# A nanobody against a bacterial pleckstrin homology domain

An arginine projecting from a strand is the landmark of this site on the Bacterial Pleckstrin homology domain-containing protein from Microbacteriaceae. The surrounding surface includes leucine-bearing loops, a phenylalanine in a helix and several charged side chains.

Target sequence: MAQITRDGSDAVVTLSVFEKVEGLLASTRFSLSNVTSVEVLDDAHEQIKGWGRDFKLAGRYVPDTTAVGTFRNGEERGITLALVHSDTPRGLRIELSGEPYSRVVIGLADPETTKAEVFDD

Starting nanobody, a VHH of 122 residues: QVQLQESGGGLVQAGGSLRLSCAVSGSFFSILGTGWYRQAPGKQREFVASINSGGSINYRDSVKGRFTISRDNAKNTVYLQMNSLKPEDTAVYYCNAVVFRYDSNGGVADYWGQGTQVTVSS

Predicted starting complex, target first:
């Protein structure tokens, strides 16, 4: 499944082949200086549920099960990369400025450790 | 590189119609989603209509039944047919395209046009 790692001053989101095909996605990189917030999510599916169903631009959305792809809430100017699976309900919400995505929502087995390793100095 | 060009705006009387067009030009991309947004003076930009990669269409409630979004995939062009126009529809209308690029800088990218003015007189 998707991983997020630090490479110098960047974060790298590495997708599985399955996620690239299912979500019509490529692995992506963003500058850590463009991160405006990082929040641990107890339920990443709830972060997509209220708006993701109306504005899936590409990929797969099954309520409370899968959100893999590109999404836009209609009132927002930015787009959200979602990488949320049924077996990883916890994750991170990463807010960005100056990047192609304005938000990343990623399901992770240990979001606290990932947050510390990638985003904390 | 990908560029968006809107056309079809102008001045029209209330109750009238306009058809906006947005041509998406460039090489080595596929369109994932397209849409129209608008911004009136002193207001935030707001969603109007969209078509996603699977062909699903969404509208802002205040335009449902009056506006129709469509696309011509052969021409990479998206249209907004605006009927029964009201003074409240007066705004700059922006075309948006989210694409997947498969050139050397591949991946998802978000593009916006420069906007076209629609003015509806009462």
């Amino acid at each position: 499944m998707a991983q997020i790692t630090r490479d110098g001053s960047d974060a790298v989101v590495t997708l599985s082949v399955f996620e690239k095909v299912e979500g019509l996605l490529a692995s992506t990189r963003f500058s850590l200086s463009n991160v405006t917030s990082v929040e641990v999510l107890d339920d990443a599916h709830e972060q997509i549920k209220g708006w993701g169903r109306d504005f899936k631009l590409a990929g797969r959305y099954v309520p409370d099960t899968t959100a893999v792809g590109t999404f836009r809430n209609g009132e927002e100017r930015g787009i959200t990369l979602a990488l949320v699976h049924s077996d990883t309900p916890r994750g991170l919400r990463i807010e960005l400025s100056g990047e192609p995505y304005s938000r990343v929502v990623i399901g992770l087995a240990d979001p606290e450790t990932t947050k510390a390793e990638v985003f904390d100095d | 590189q990908v560029q968006l060009q809107e056309s079809g705006g102008g001045l029209v009387q209330a109750g009238g119609s306009l058809r906006l067009s947005c041509a998406v030009s460039g090489s080595f991309f596929s369109i994932l989603g397209t849409g129209w947004y608008r911004q009136a003076p002193g207001k935030q930009r707001e969603f109007v209509a969209s078509i996603n990669s699977g062909g699903s269409i969404n509208y802002r409630d205040s335009v449902k039944g009056r506006f129709t979004i469509s696309r011509d995939n052969a021409k990479n062009t998206v249209y907004l047919q605006m009927n029964s126009l009201k003074p409240e529809d007066t705004a700059v209308y922006y075309c948006n395209a989210v694409v997947f690029r498969y050139d050397s800088n591949g991946g998802v990218a978000d593009y916006w046009g420069q906007g076209t003015q629609v003015t509806v007189s009462s």

All structures and effects on binding were computed by a model rather than measured. Numbering is sequential along each chain and follows no antibody scheme.

At the start, that arginine, target Arg72, made a hydrogen bond with binder Asn96 and a salt bridge with binder Asp110. CDR2 held the backbone of target Lys56 and Leu57, while Phe100 in CDR3 lay against target Leu24, Leu25 and Ala26. Each candidate was made from, and compared with, the best design up to that point, called the parent sequence.

## CDR2 and the target segment from Asp54 to Ala58

The first candidate combined S50G, N58S and G106L, and by the model's reckoning it was a stronger binder than the parent sequence. In CDR2, position 58 traded packing on target Phe55 for a hydrogen bond to the Asp54 backbone, and position 50 stayed marginal. In CDR3, Leu106 reached target Ala26, plausibly adding hydrophobic cover where glycine had offered none. Binder Thr34 and Phe47 gained contacts with target Arg72 as the Asp110 salt bridge disappeared. All three substitutions were carried forward.

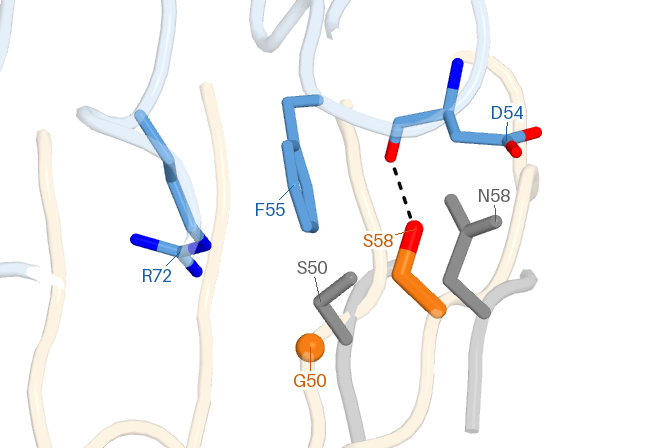
N58S and S50G beside target Asp54, Phe55 and Arg72, with old side chains in gray, new ones in orange and target residues in blue. The close-ups each come from a single predicted structure, whose polar contacts are dashed; the text follows the consensus of the predictions, so the two can differ.

Next came N52G, S53G and V108Q, which, per the model, probably impaired recognition severely. Binder Asn52 had hydrogen-bonded to the target Lys56 backbone and rested on Leu57, whereas glycine only grazed the segment. The backbone bond from binder position 53 slipped from Leu57 to Lys56. Gln108 left target Tyr101 for a hydrogen bond with Thr70, and the nanobody shifted. Adjacent glycines may have left CDR2 too flexible to hold its register.

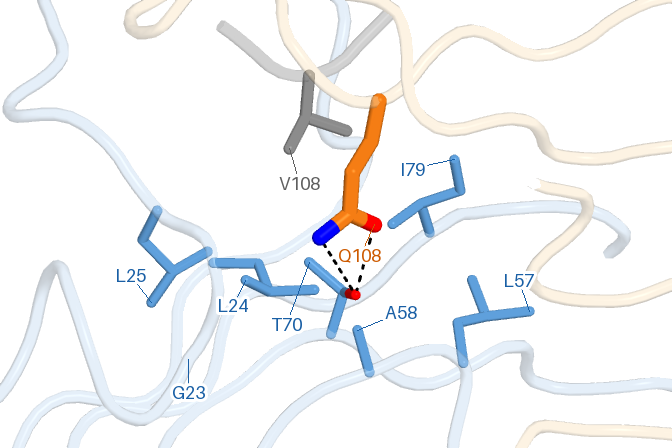
V108Q among target Leu24, Leu57, Thr70 and Ile79.

The candidate carrying L32P, S56N and F100L was predicted to bind far less tightly than the parent sequence. Binder Leu32 had touched target Ala58, Phe100 had covered the target's Leu24 loop, and Ser56 had merely brushed target Arg53. The model could not place this variant reliably, so its contacts offered no explanation, though proline could have distorted CDR1.

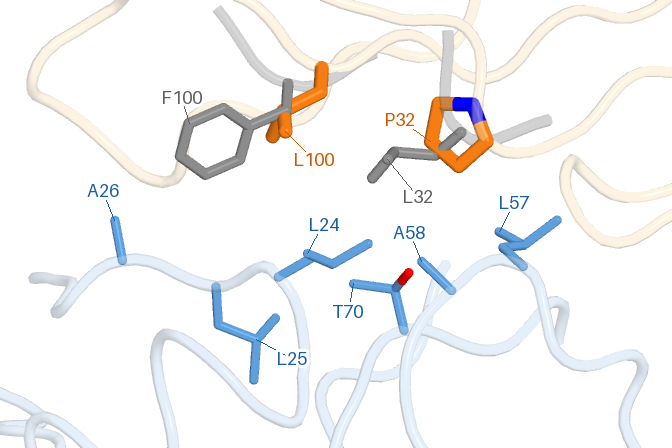
L32P and F100L with target Leu24, Leu25, Ala26 and Ala58.

With S56T, S58M and N96G, the prediction frankly looked like a long step backward. These substitutions removed the side chains behind two hydrogen bonds, from binder Ser58 to the target Asp54 backbone and from binder Asn96 to target Arg72. Either loss could have mattered, but no trustworthy binding geometry emerged to tell them apart.

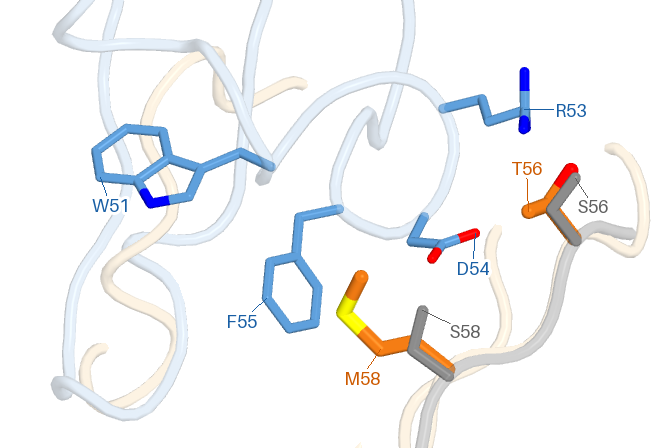
S58M and S56T, laid onto the earlier design's pose, near target Trp51, Arg53, Asp54 and Phe55.

Against the parent sequence, L32I with S58I likely won on predicted binding. Ile32 in CDR1 kept the contact with target Ala58 and added Thr70. Ile58 gave up serine's hydrogen bond and instead lay against target Asp54 and Phe55. Both branched side chains seemed to offer broader packing, although neither was tested alone. The pair entered the parent sequence.

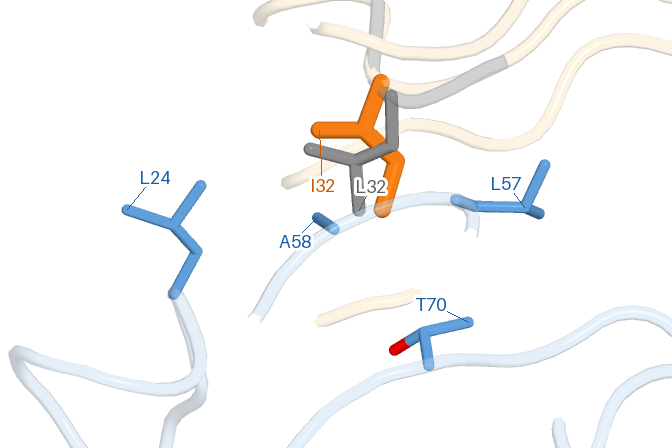
L32I beside target Leu24, Leu57, Ala58 and Thr70.

## CDR3 and the target's Leu24 loop

The S53R and F100Y variant was expected to bind about as well as the parent sequence, which was retained. Binder Arg53 kept the backbone-to-backbone bond with target Leu57, lost serine's additional hydrogen bond and gained packing on target Leu24 and Ala58. Tyr100 still covered target Leu24 and Leu25, but no longer Ala26. The gains and losses may have cancelled.

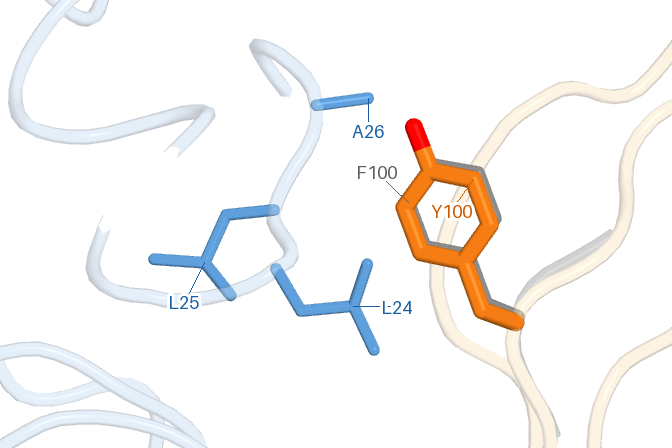
F100Y against target Leu24, Leu25 and Ala26.

F100R with V108L made, by the model's reckoning, a much weaker binder. The original side chains had rested on the target's Leu24 loop and Tyr101, respectively, and their replacements could not be located with confidence. A charged arginine would seem a poor match for a leucine patch, but the altered shape at binder position 108 could also have contributed.

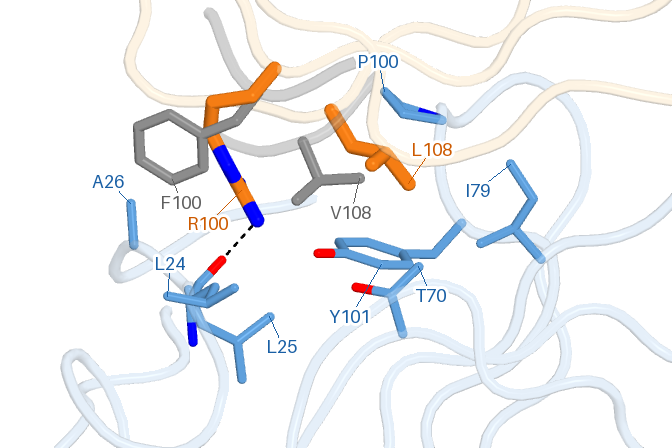
V108L and F100R with target Leu24, Leu25, Ala26 and Tyr101.

Per the model, G50A, F100L and L106D together probably did serious harm to recognition. Leu100 reached only target Leu24, and Asp106 lost the contact that leucine had made with target Ala26. Ala50 picked up target Phe55, while binder Phe47 let go of it. The salt bridge from binder Asp110 to target Arg72 returned without rescuing the candidate. Thinner hydrophobic cover over the loop was a plausible cause.

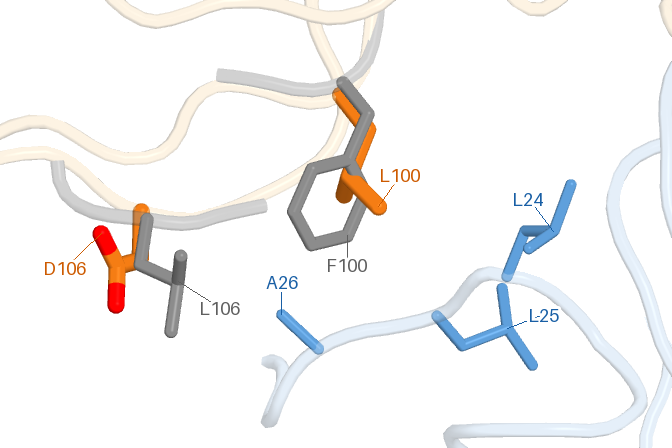
F100L and L106D beside target Leu24, Leu25 and Ala26.

## Around target Arg72 and Phe55

The candidate with T34Y, I58N and D110N was computed to bind more tightly than the parent sequence. Tyr34 preserved the backbone hydrogen bond to target Arg72, and the restored Asn58 touched target Phe55 but no longer Asp54. Asn110 settled against target Ile79, which aspartate had only skimmed in the parent sequence. A neutral amide may be easier to bury there, but these modest contact changes did not fully explain the gain. All three substitutions were kept.

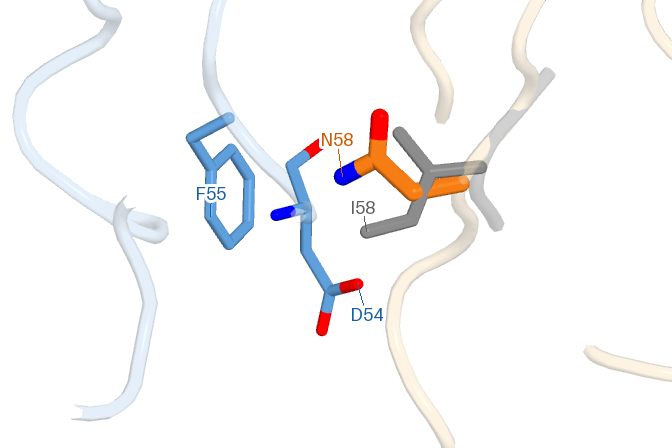
I58N next to target Asp54 and Phe55.

G33Y, N52T and F100R together looked like a major setback in the prediction. Tyr33 gained packing on target Leu57, but Thr52 lost the hydrogen bond to the target Lys56 backbone. Arg100 replaced broad aromatic packing with a hydrogen bond to the target Leu24 backbone. The nanobody moved, and its Tyr34 lost the bond to target Arg72. The new contacts apparently could not substitute for the old.

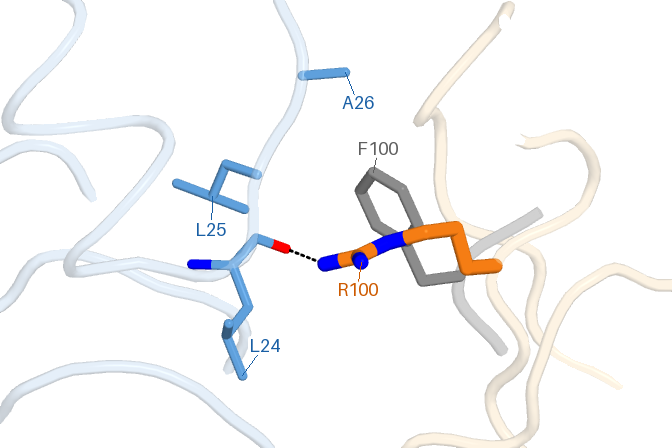
F100R at target Leu24, Leu25 and Ala26.

## The target's Ile79 and Tyr101 patch and the wider CDR surface

Against the parent sequence, N58S, V108Y and A109W likely lost heavily on modelled binding. Binder Asn58 and Val108 had contacted target Phe55 and Tyr101, respectively, with Ala109 just reaching target Pro100. Two neighbouring aromatic side chains might have crowded CDR3, but without a dependable pose that remained a guess.

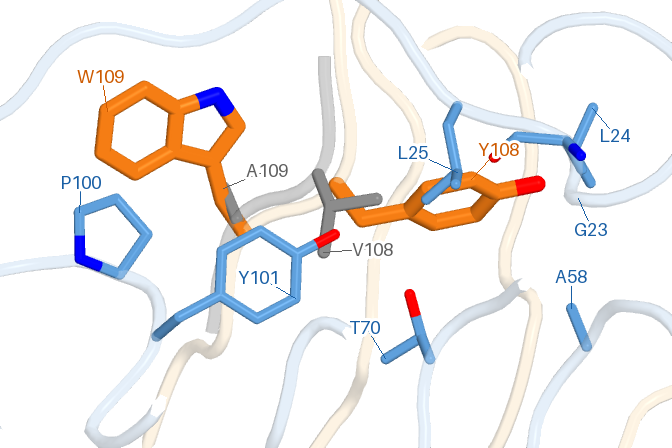
V108Y and A109W, laid onto the earlier design's pose, near target Leu24, Thr70, Pro100 and Tyr101.

The I32L, V108I and A109G variant was predicted to bind much worse. Ile108 actually extended its packing from target Tyr101 to Ile79 and Pro100. However, Leu32 lost target Thr70 and scarcely met Ala58, Gly109 made no lasting contact, and binder Phe100 slipped off target Leu25. Extra contact at one position seemed to come with a poorer fit elsewhere.

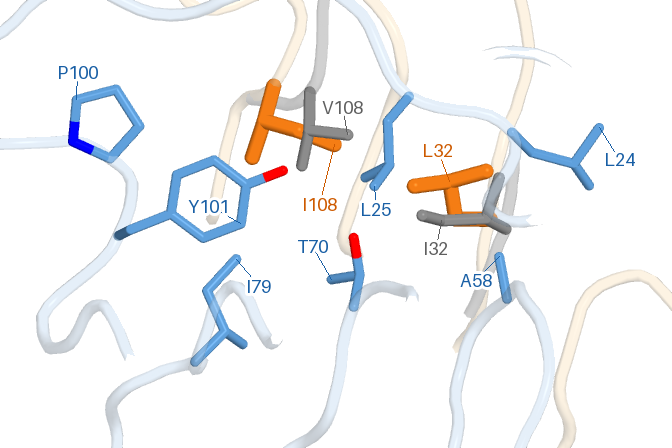
V108I and I32L with target Ala58, Thr70, Ile79, Pro100 and Tyr101.

Combining Y34T, F100Y and N110D gave a weaker binder by the model's reckoning. Thr34 lost the backbone bond to target Arg72, Tyr100 only grazed target Leu24 and Ala26, and Asp110 still lay on target Ile79. Threonine had made that bond in earlier designs, and Tyr100 had packed more closely alongside S53R, so both effects appeared to depend on context.

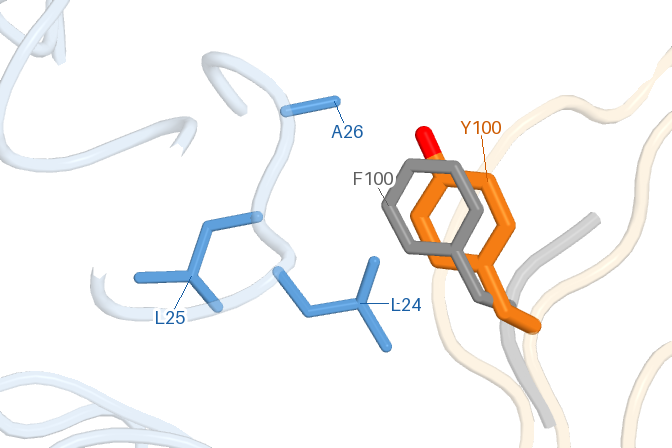
F100Y near target Leu24, Leu25 and Ala26.

Y34F, N52Q and Y59F probably impaired recognition greatly, according to the model. Phe34 retained the backbone bond to target Arg72, and binder position 59 had no stable contact before or after. Gln52 still touched target Leu57 but missed the Lys56 backbone, suggesting that the extra methylene misplaced its amide. Framework residues Tyr37 and Phe47 also lost their contacts with target Arg72.

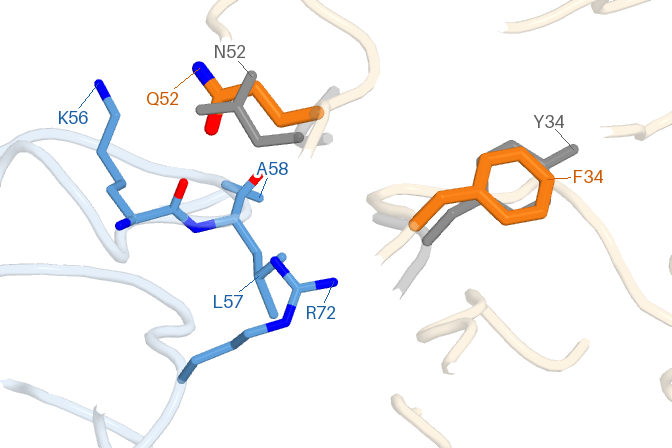
N52Q and Y34F with target Lys56, Leu57, Ala58 and Arg72.

The F100L and N110V candidate was computed to bind far less tightly than the parent sequence. Val110 spread from target Ile79 onto Pro100 and Tyr101, but Leu100 no longer held the target's Leu24 loop. The pose changed, and binder Phe47 came away from target Phe55 and Glu75. Added hydrophobic contact on one patch apparently did not compensate for the losses on others.

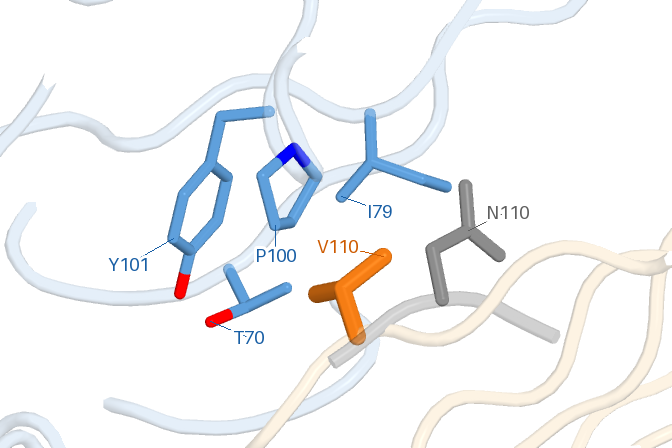
N110V among target Thr70, Ile79, Pro100 and Tyr101.

## The interface as a whole

The best design was the candidate that introduced T34Y, I58N and D110N. It differed from the start by L32I, T34Y, S50G, G106L and D110N, with position 58 back at asparagine. Its predicted binding was far better than that of the starting nanobody, and its interface was modelled with confidence.

Final sequence: QVQLQESGGGLVQAGGSLRLSCAVSGSFFSIIGYGWYRQAPGKQREFVAGINSGGSINYRDSVKGRFTISRDNAKNTVYLQMNSLKPEDTAVYYCNAVVFRYDSNLGVANYWGQGTQVTVSS

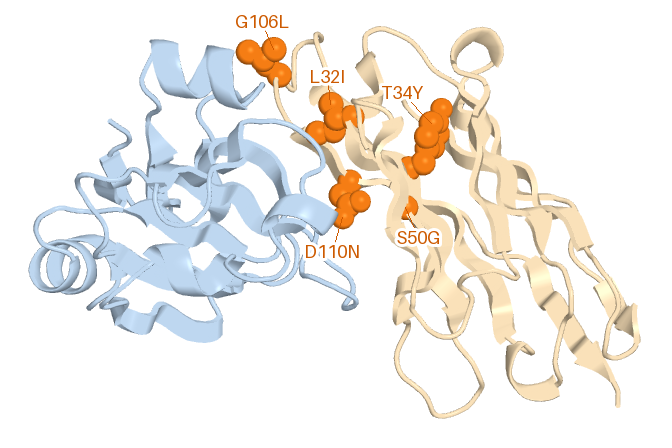
The whole final complex, with the target in pale blue, the binder in pale orange and side chains that differ from the start as orange spheres.

Because substitutions always came in groups, the preferences at individual positions were inferences. Around target Arg72, the predictions favored neutral binder partners: hydrogen bonds from Tyr37, Asn96 and the backbone of Tyr34, with Phe47 packed alongside. A salt bridge to that arginine appeared dispensable. The framework also engaged the adjoining target loop, with binder Arg60 pairing with Glu75 and binder Trp112 lying against Arg77.

On the nonpolar patches, the predictions favored binder Phe100 and Leu106 over the target's Leu24 loop, Ile32 against target Ala58 and Thr70, Val98 on target Leu57 and Ile79, and a compact Val108 on target Tyr101. Neutral Asn110 sat well beside target Ile79. In CDR2, they favored short polar side chains, Asn52 and Ser53, bonded to the target backbone, while binder position 58 accepted serine, isoleucine or asparagine in different settings.

The predictions disfavored every candidate that replaced binder Asn52 or Val108, even conservatively, and every one that put leucine or arginine in place of Phe100. They favored keeping an aromatic ring over the leucine loop and the CDR2 hydrogen bonds intact, with new packing added only where it left those contacts in place.